Mutating a nanobody against acylphosphatase

The target is acylphosphatase: MARTVRVHLIIHGLVQGVWYRKHAAEEARRSGLAGYVRNLPDGSVEAEAEGEPDAVDRFVQWCGKGPPLARVQQVQVSPRPVIGQAGFAVVR

The starting binder is a nanobody (VHH) of 116 residues: QLQLVESGGGLVQAGGSLRLSCTASGSTDYSGWFRQGPGKEREFVAYINGLTGSIYYADSVKGRFTISRDNAKNTLYLQMNSLKSEDTAVYYCAAARDRDDGKPVWGKGTRVTVSS

Folding the sequences together gives this model.
Amino acid sequence: MARTVRVHLIIHGLVQGVWYRKHAAEEARRSGLAGYVRNLPDGSVEAEAEGEPDAVDRFVQWCGKGPPLARVQQVQVSPRPVIGQAGFAVVR
Amino acid sequence: QLQLVESGGGLVQAGGSLRLSCTASGSTDYSGWFRQGPGKEREFVAYINGLTGSIYYADSVKGRFTISRDNAKNTLYLQMNSLKSEDTAVYYCAAARDRDDGKPVWGKGTRVTVSS
Repeated sequence: MARTVRVHLIIHGLVQGVWYRKHAAEEARRSGLAGYVRNLPDGSVEAEAEGEPDAVDRFVQWCGKGPPLARVQQVQVSPRPVIGQAGFAVVR
Repeated sequence: QLQLVESGGGLVQAGGSLRLSCTASGSTDYSGWFRQGPGKEREFVAYINGLTGSIYYADSVKGRFTISRDNAKNTLYLQMNSLKSEDTAVYYCAAARDRDDGKPVWGKGTRVTVSS
């Protein structure tokens, strides 16, 4: 049985001003994931990713590394209900 | 378009100090210093999130380097003390604005050589 999962992520560290959102969207799209990524006012990055469990897991692992200029200190991951979102958006 | 110009690099003896400057053509929200040593990949040195005030340092420079900003002059500084030969690198200023999706813009770099 094919299964879809959705996760919510809060990424802490040197993650704003390093093009994190663009690279996260590229990684998500490459893996066929739907969702979004945005900067939060506290300096963290928020994302949600929805899709095949293995692809979501790889995206979460990538988020812990980030783009070359990022220095990720912590990733908080929580499950979310699947909503059937299409595409992956960079949100302002 | 945002432009960055670094200055202050040079030759210095181990144990010495040097201050780098980076002047931006406009205000920035995020800014920092990176460096690339001979035959090595570019590595993080220090960073300020100007929106939150958070400051970050690479472990290799903590306690020796201090990053600071003068917002009135759109200038970022890196005070480098207790310099070591391993600090030899081209130092690059990077900055970004939130309105530009945090896209970093780079300076051309300033060379720092630490001699023993």

The site on the target includes the loop residues Gln16, Gly17, Val18 and Trp19, with Pro41, Asp42, Leu69 and Arg92 in other loops. Strands supply Gly13, Leu14, Asn39, Gly43, Arg71 and Gln73, and a helix supplies Arg21. Numbering is sequential along each chain and follows no antibody scheme.

All structures and binding effects described here are computed, and none has been measured. Each variant adds one mutation to the best design so far and is compared with that design.

The first variant puts valine in place of the binder's Thr52, which rests against the target's Asp42. The mutation is computed to be favorable and is carried forward. Valine touches Pro41, Asp42 and Gly43 on the target. It is about the size of threonine but has a methyl where the hydroxyl was, which probably suits packing against this turn.

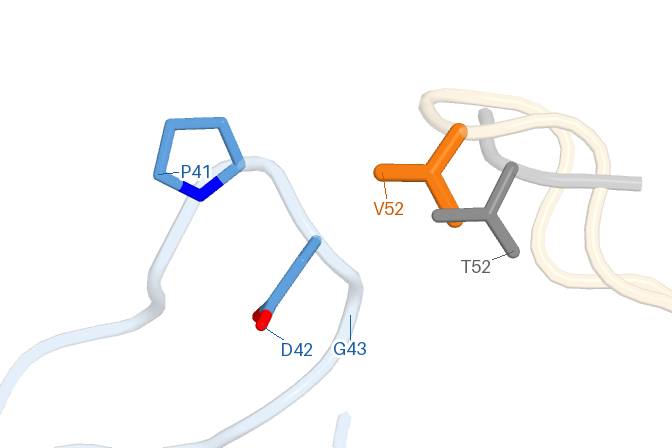
Valine in place of Thr52 near the target's Pro41, Asp42 and Gly43, with the old side chain gray, the new one orange and target residues blue. Only one of the repeated predictions is pictured each time, with dashes for its possible hydrogen bonds; a bond that most other predictions lack is treated as absent in the text.

Next comes phenylalanine in place of the binder's Tyr56, which lies against the target's Gly13 and hydrogen-bonds to its backbone. This is also computed to be favorable, so the best design so far carries Val52 and Phe56. The hydrogen bond is gone, but the ring keeps Gly13 and reaches the target's Leu14. Nonpolar contact seems to be worth more here than the hydroxyl.

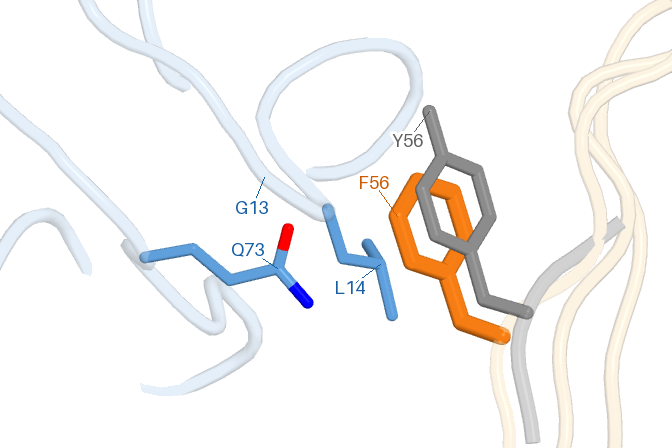
Phenylalanine in place of Tyr56, with the target's Gly13, Leu14 and Gln73.

The binder's Lys103 lies against the target's Trp19. Glutamate in place of Lys103 is computed to be unfavorable, and lysine stays. Glutamate still touches Trp19, so the contacts do not explain the loss. Possibly a negative charge is less welcome beside the electron-rich indole ring.

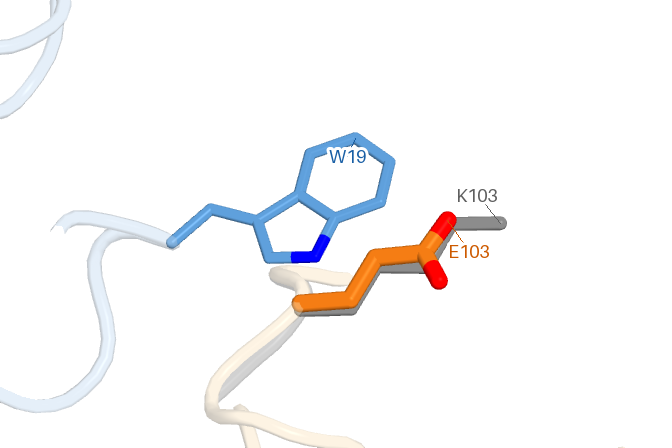
Glutamate in place of Lys103, beside the target's Trp19.

Another variant has glutamate in place of the binder's Asp98, which forms a salt bridge with the target's Arg21. The computed effect is about neutral, and aspartate is retained. Glutamate keeps the bridge and hydrogen-bonds to the target's Asn39, while the binder's Asp101 gains a backbone hydrogen bond with Arg21. The cost of ordering a longer side chain may offset these additions.

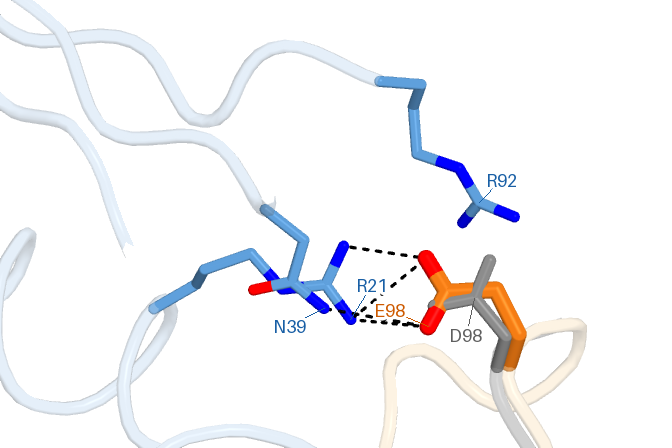
Glutamate in place of Asp98, with the target's Arg21, Asn39 and Arg92.

Pro104 of the binder sits against the target's Trp19 and Leu69. Phenylalanine in place of Pro104 is computed to be strongly unfavorable and is dropped. The modelling finds no reliable binding arrangement, so there are no new contacts to interpret. The aromatic ring may be too large for the space.

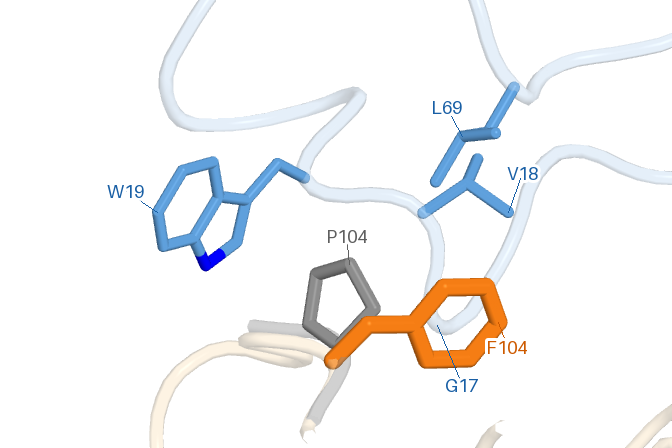
Phenylalanine in place of Pro104, with the target's Gly17, Val18, Trp19 and Leu69.

Tryptophan in place of the binder's Asn49 changes a residue that hydrogen-bonds to the target's Gln16. It is computed to be strongly unfavorable, and Asn49 remains. The nanobody can no longer be placed on the target with confidence, plausibly because a bulky indole cannot stand in for a small amide.

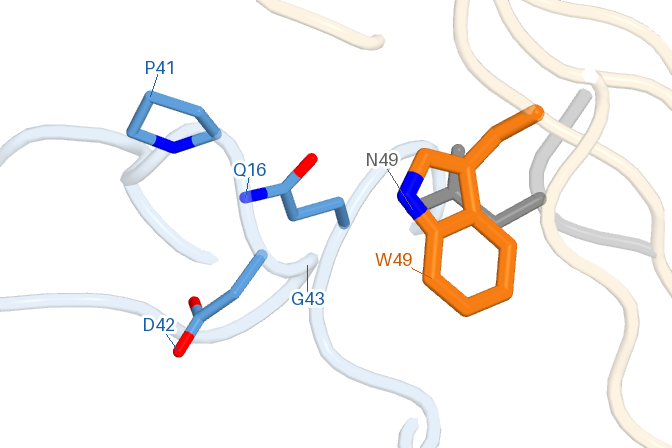
Tryptophan in place of Asn49, with the target's Gln16, Pro41, Asp42 and Gly43.

Tyrosine in place of Asn49 alters the same partner of the target's Gln16. This too is computed to be unfavorable by a wide margin and is discarded. Again no dependable complex emerges. Both aromatics can form hydrogen bonds, which suggests that size and geometry are the trouble.

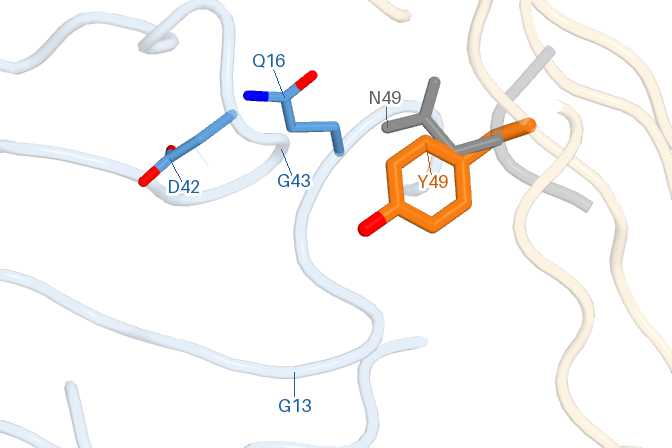
Tyrosine in place of Asn49, with the target's Gly13, Gln16, Asp42 and Gly43.

Valine in place of the binder's Lys103 revisits the contact with the target's Trp19. The computed result is strongly unfavorable, so lysine is kept. Valine touches Trp19 too, leaving no obvious missing contact. Its short side chain branches at the beta carbon, next to the backbone, and may disturb the shape of the binder's loop.

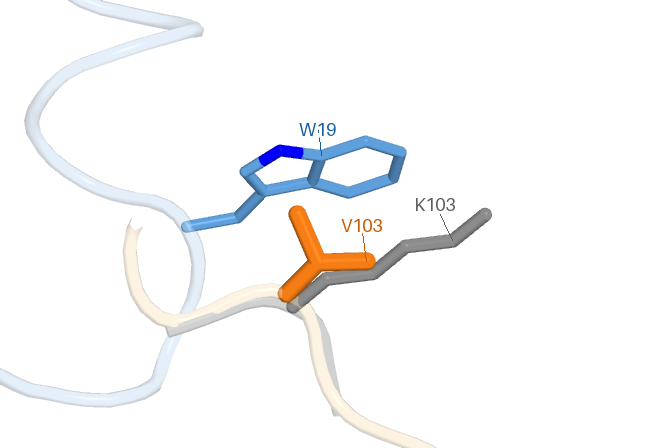
Valine in place of Lys103, beside the target's Trp19.

The following variant has valine in place of the binder's Pro104, the neighbor of the target's Trp19 and Leu69. It is computed to be unfavorable and is not kept. On the target, valine holds on to Leu69 and picks up Val18 but loses Trp19. Its branched shape may fit less well than proline's compact ring.

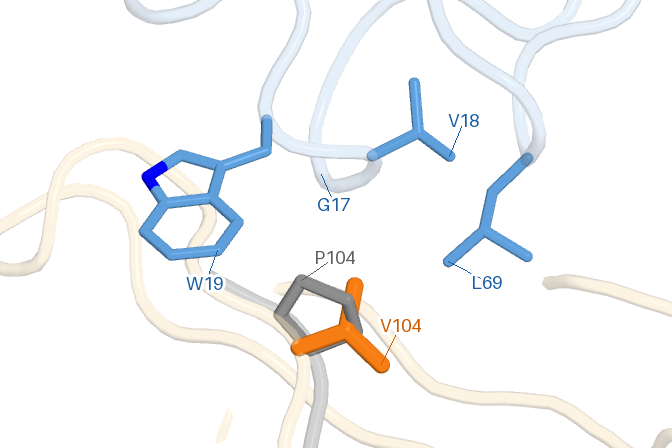
Valine in place of Pro104, with the target's Gly17, Val18, Trp19 and Leu69.

Asp101 of the binder forms a salt bridge with the target's Arg92. Lysine in place of Asp101 is computed to be strongly unfavorable, and aspartate stays. The predicted binding mode becomes uncertain. A likely cause is charge repulsion, since the target presents both Arg92 and Arg21 to this loop.

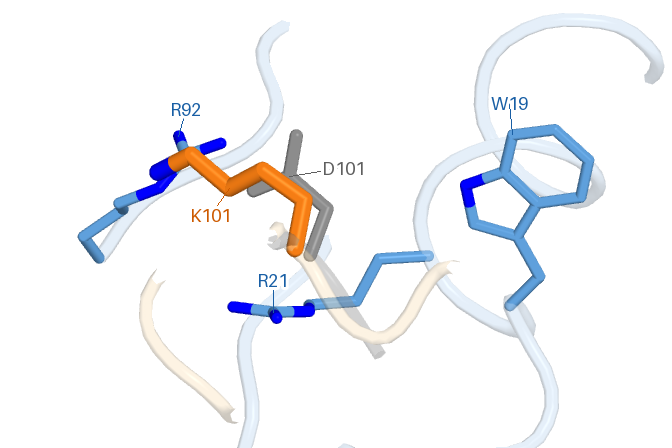
Lysine in place of Asp101, laid onto the earlier design's pose, with the target's Trp19, Arg21 and Arg92.

In the best design so far, the binder's Tyr47 contacts the target's Leu14 and hydrogen-bonds to the backbone of its Gly17. Isoleucine in place of Tyr47 is computed to be unfavorable and is set aside. Isoleucine keeps only Leu14. Elsewhere, the binder's Val52 gains contact with the target's Pro41, while the binder's Ala96 loses Gly17. A smaller side chain probably fills this space less well and lets the interface shift.

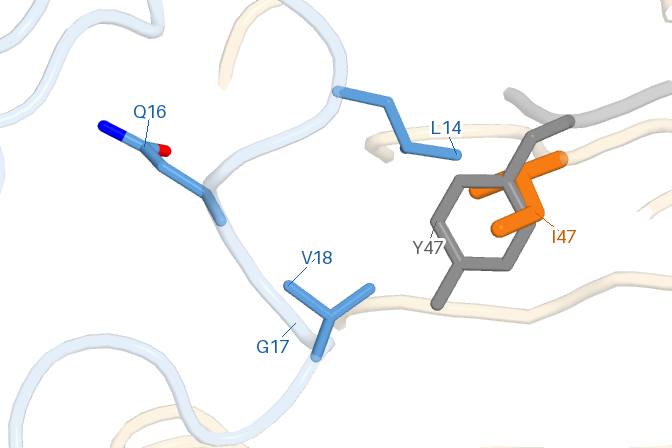
Isoleucine in place of Tyr47, with the target's Leu14, Gln16, Gly17 and Val18.

Arginine in place of the binder's Val52 changes a residue that now rests on the target's Asp42 and Gly43. The mutation is computed to be strongly unfavorable, so valine remains. Arginine hydrogen-bonds to the target's backbone at Leu40 and Pro41 and touches Pro41 and Asp42, but the binder's Phe56 loses the target's Leu14. Making room for the long side chain may cost more in packing than the new bonds return.

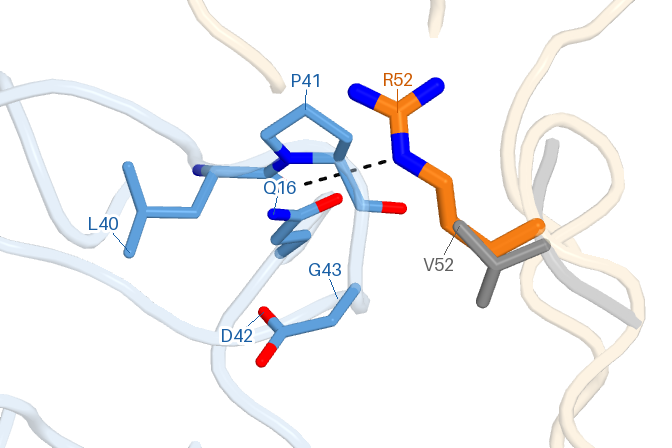
Arginine in place of Val52, with the target's Gln16 and Leu40 through Gly43.

With isoleucine in place of the binder's Lys103, the residue lying on the target's Trp19 changes again. The outcome is computed to be strongly unfavorable, and the variant is dropped. The Trp19 contact persists. Isoleucine is larger than valine but shares its beta branch, which points toward shape as a cause.

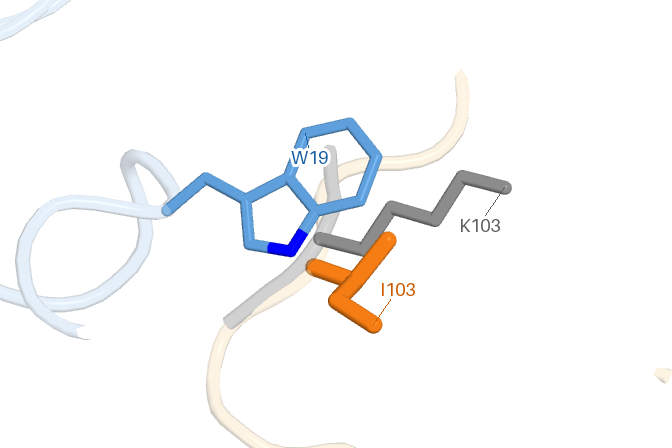
Isoleucine in place of Lys103, beside the target's Trp19.

Asparagine in place of the binder's Pro104 brings an amide to where proline meets the target's Trp19 and Leu69. It is computed to be roughly neutral, and proline is retained. Asparagine keeps Leu69, loses Trp19 and hydrogen-bonds to the backbone of the target's Gly17. That bond, which valine's side chain cannot make, may compensate for the lost packing.

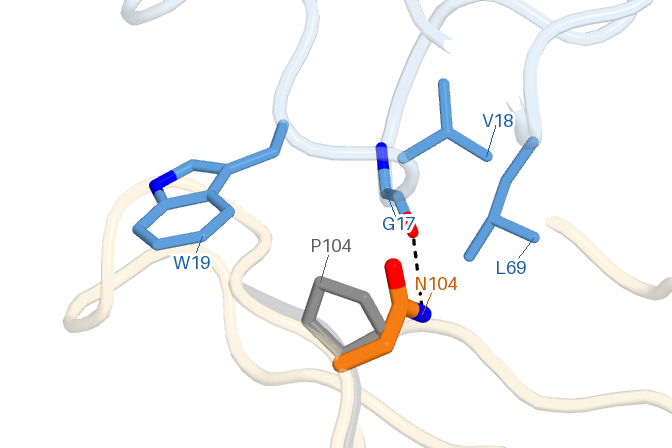
Asparagine in place of Pro104, with the target's Gly17, Val18, Trp19 and Leu69.

Then comes threonine in place of the binder's Lys103, the partner of the target's Trp19. This is computed to be strongly unfavorable and is not adopted. Threonine both touches Trp19 and hydrogen-bonds to it, so contacts alone give no explanation. Valine, isoleucine and threonine all fare worse than glutamate, suggesting that beta branching adds a penalty beyond the loss of lysine's charge.

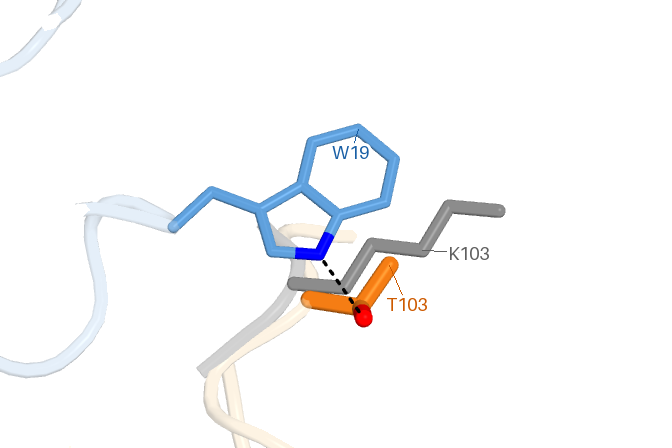
Threonine in place of Lys103, beside the target's Trp19.

The binder's Tyr30 lies over the target's Gln16 and Gly17. Glutamate in place of Tyr30 is computed to be highly unfavorable, and tyrosine stays. No trustworthy bound structure is obtained. A flat ring presumably covers the exposed backbone around a glycine better than a flexible, charged side chain does.

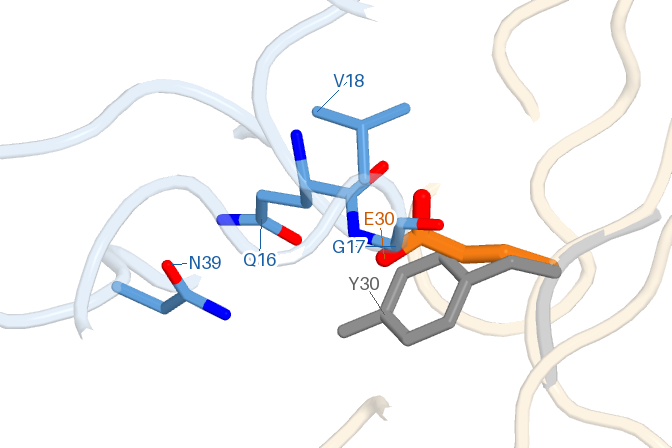
Glutamate in place of Tyr30, laid onto the earlier design's pose, with the target's Gln16, Gly17, Val18 and Asn39.

Phenylalanine in place of the binder's Tyr47 changes the residue that touches the target's Leu14 and hydrogen-bonds to its Gly17 backbone. The mutation is computed to be favorable and joins Val52 and Phe56 in the best design so far. The ring now contacts the target's Leu14, Gly17 and Val18. Without the hydroxyl, it can probably settle more closely into this nonpolar patch.

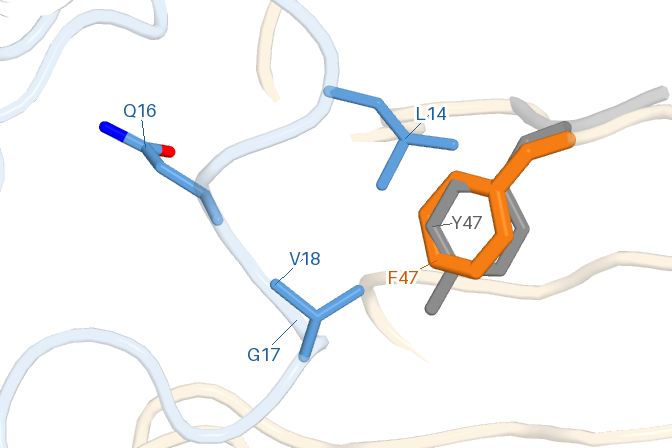
Phenylalanine in place of Tyr47, with the target's Leu14, Gln16, Gly17 and Val18.

Arg99 of the binder has no consistent contact with the target. Aspartate in place of Arg99 is computed to make little difference, and arginine is kept. Aspartate makes no lasting contact either, which may explain the tolerance. The binder's Asp101 gains a salt bridge with the target's Arg21, without a clear predicted benefit.

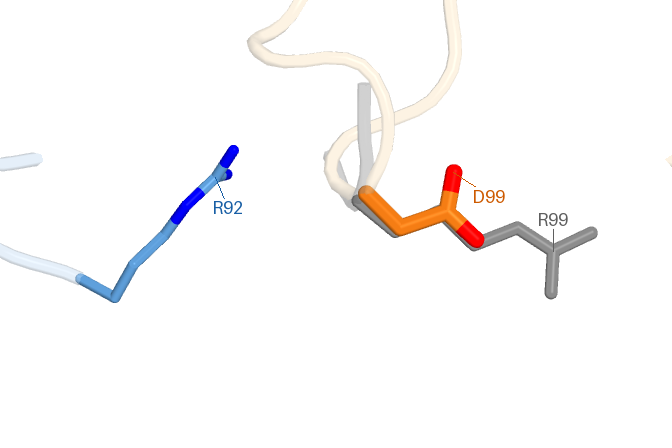
Aspartate in place of Arg99, with the target's Arg92.

Valine in place of the binder's Phe47 changes the side chain that spans the target's Leu14, Gly17 and Val18. It is computed to be strongly unfavorable, and phenylalanine stays. Valine reaches only Leu14, although the binder's Tyr30 gains a hydrogen bond to the target's Asn39. As with isoleucine, a smaller branched group appears unable to cover what a ring covers.

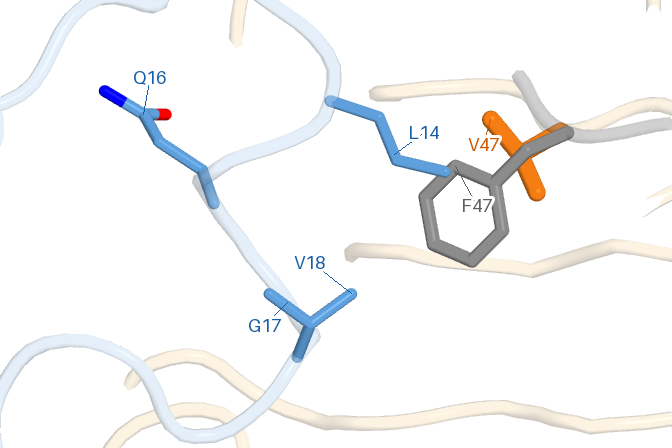
Valine in place of Phe47, with the target's Leu14, Gln16, Gly17 and Val18.

The best design overall has phenylalanine in place of Tyr47, valine in place of Thr52 and phenylalanine in place of Tyr56. It is computed to be far more favorable than the start, with moderate confidence in the predicted interface.

Its sequence is: QLQLVESGGGLVQAGGSLRLSCTASGSTDYSGWFRQGPGKEREFVAFINGLVGSIFYADSVKGRFTISRDNAKNTLYLQMNSLKSEDTAVYYCAAARDRDDGKPVWGKGTRVTVSS

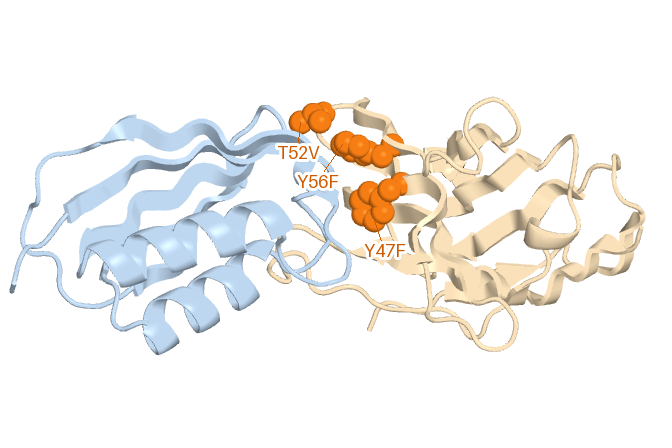
The whole final complex, with the target pale blue, the binder pale orange and the side chains that differ from the start as orange spheres.

Against this target, the predictions favor closely fitting nonpolar side chains at binder positions 47, 52 and 56. That means phenylalanine at 47 over the target's Leu14, Gly17 and Val18, phenylalanine at 56 over its Gly13 and Leu14, and a compact valine at 52 against its Asp42 and Gly43. At both aromatic positions, wider packing appears to outweigh a hydrogen bond to the target's backbone.

They also favor keeping the binder's Tyr30 on the target's Gln16 and Gly17, its small polar Asn49 on Gln16, and its long, unbranched Lys103 on Trp19. The target's Arg21 and Arg92 are met by acids, with aspartate or glutamate at binder position 98 and aspartate at 101. Position 104 accepts proline or asparagine. The binder's Phe34, Phe44, Ala96, Gly102 and Trp106 also contact the target, but their preferences are untested.

The predictions argue against large aromatics at binder positions 49 and 104, beta-branched residues at 47, 103 and 104, arginine at 52, glutamate at 30, and charge reversal at 101 or 103. An extra hydrogen bond or salt bridge is not enough reason to keep a mutation, since several variants gain one with no improvement in predicted binding.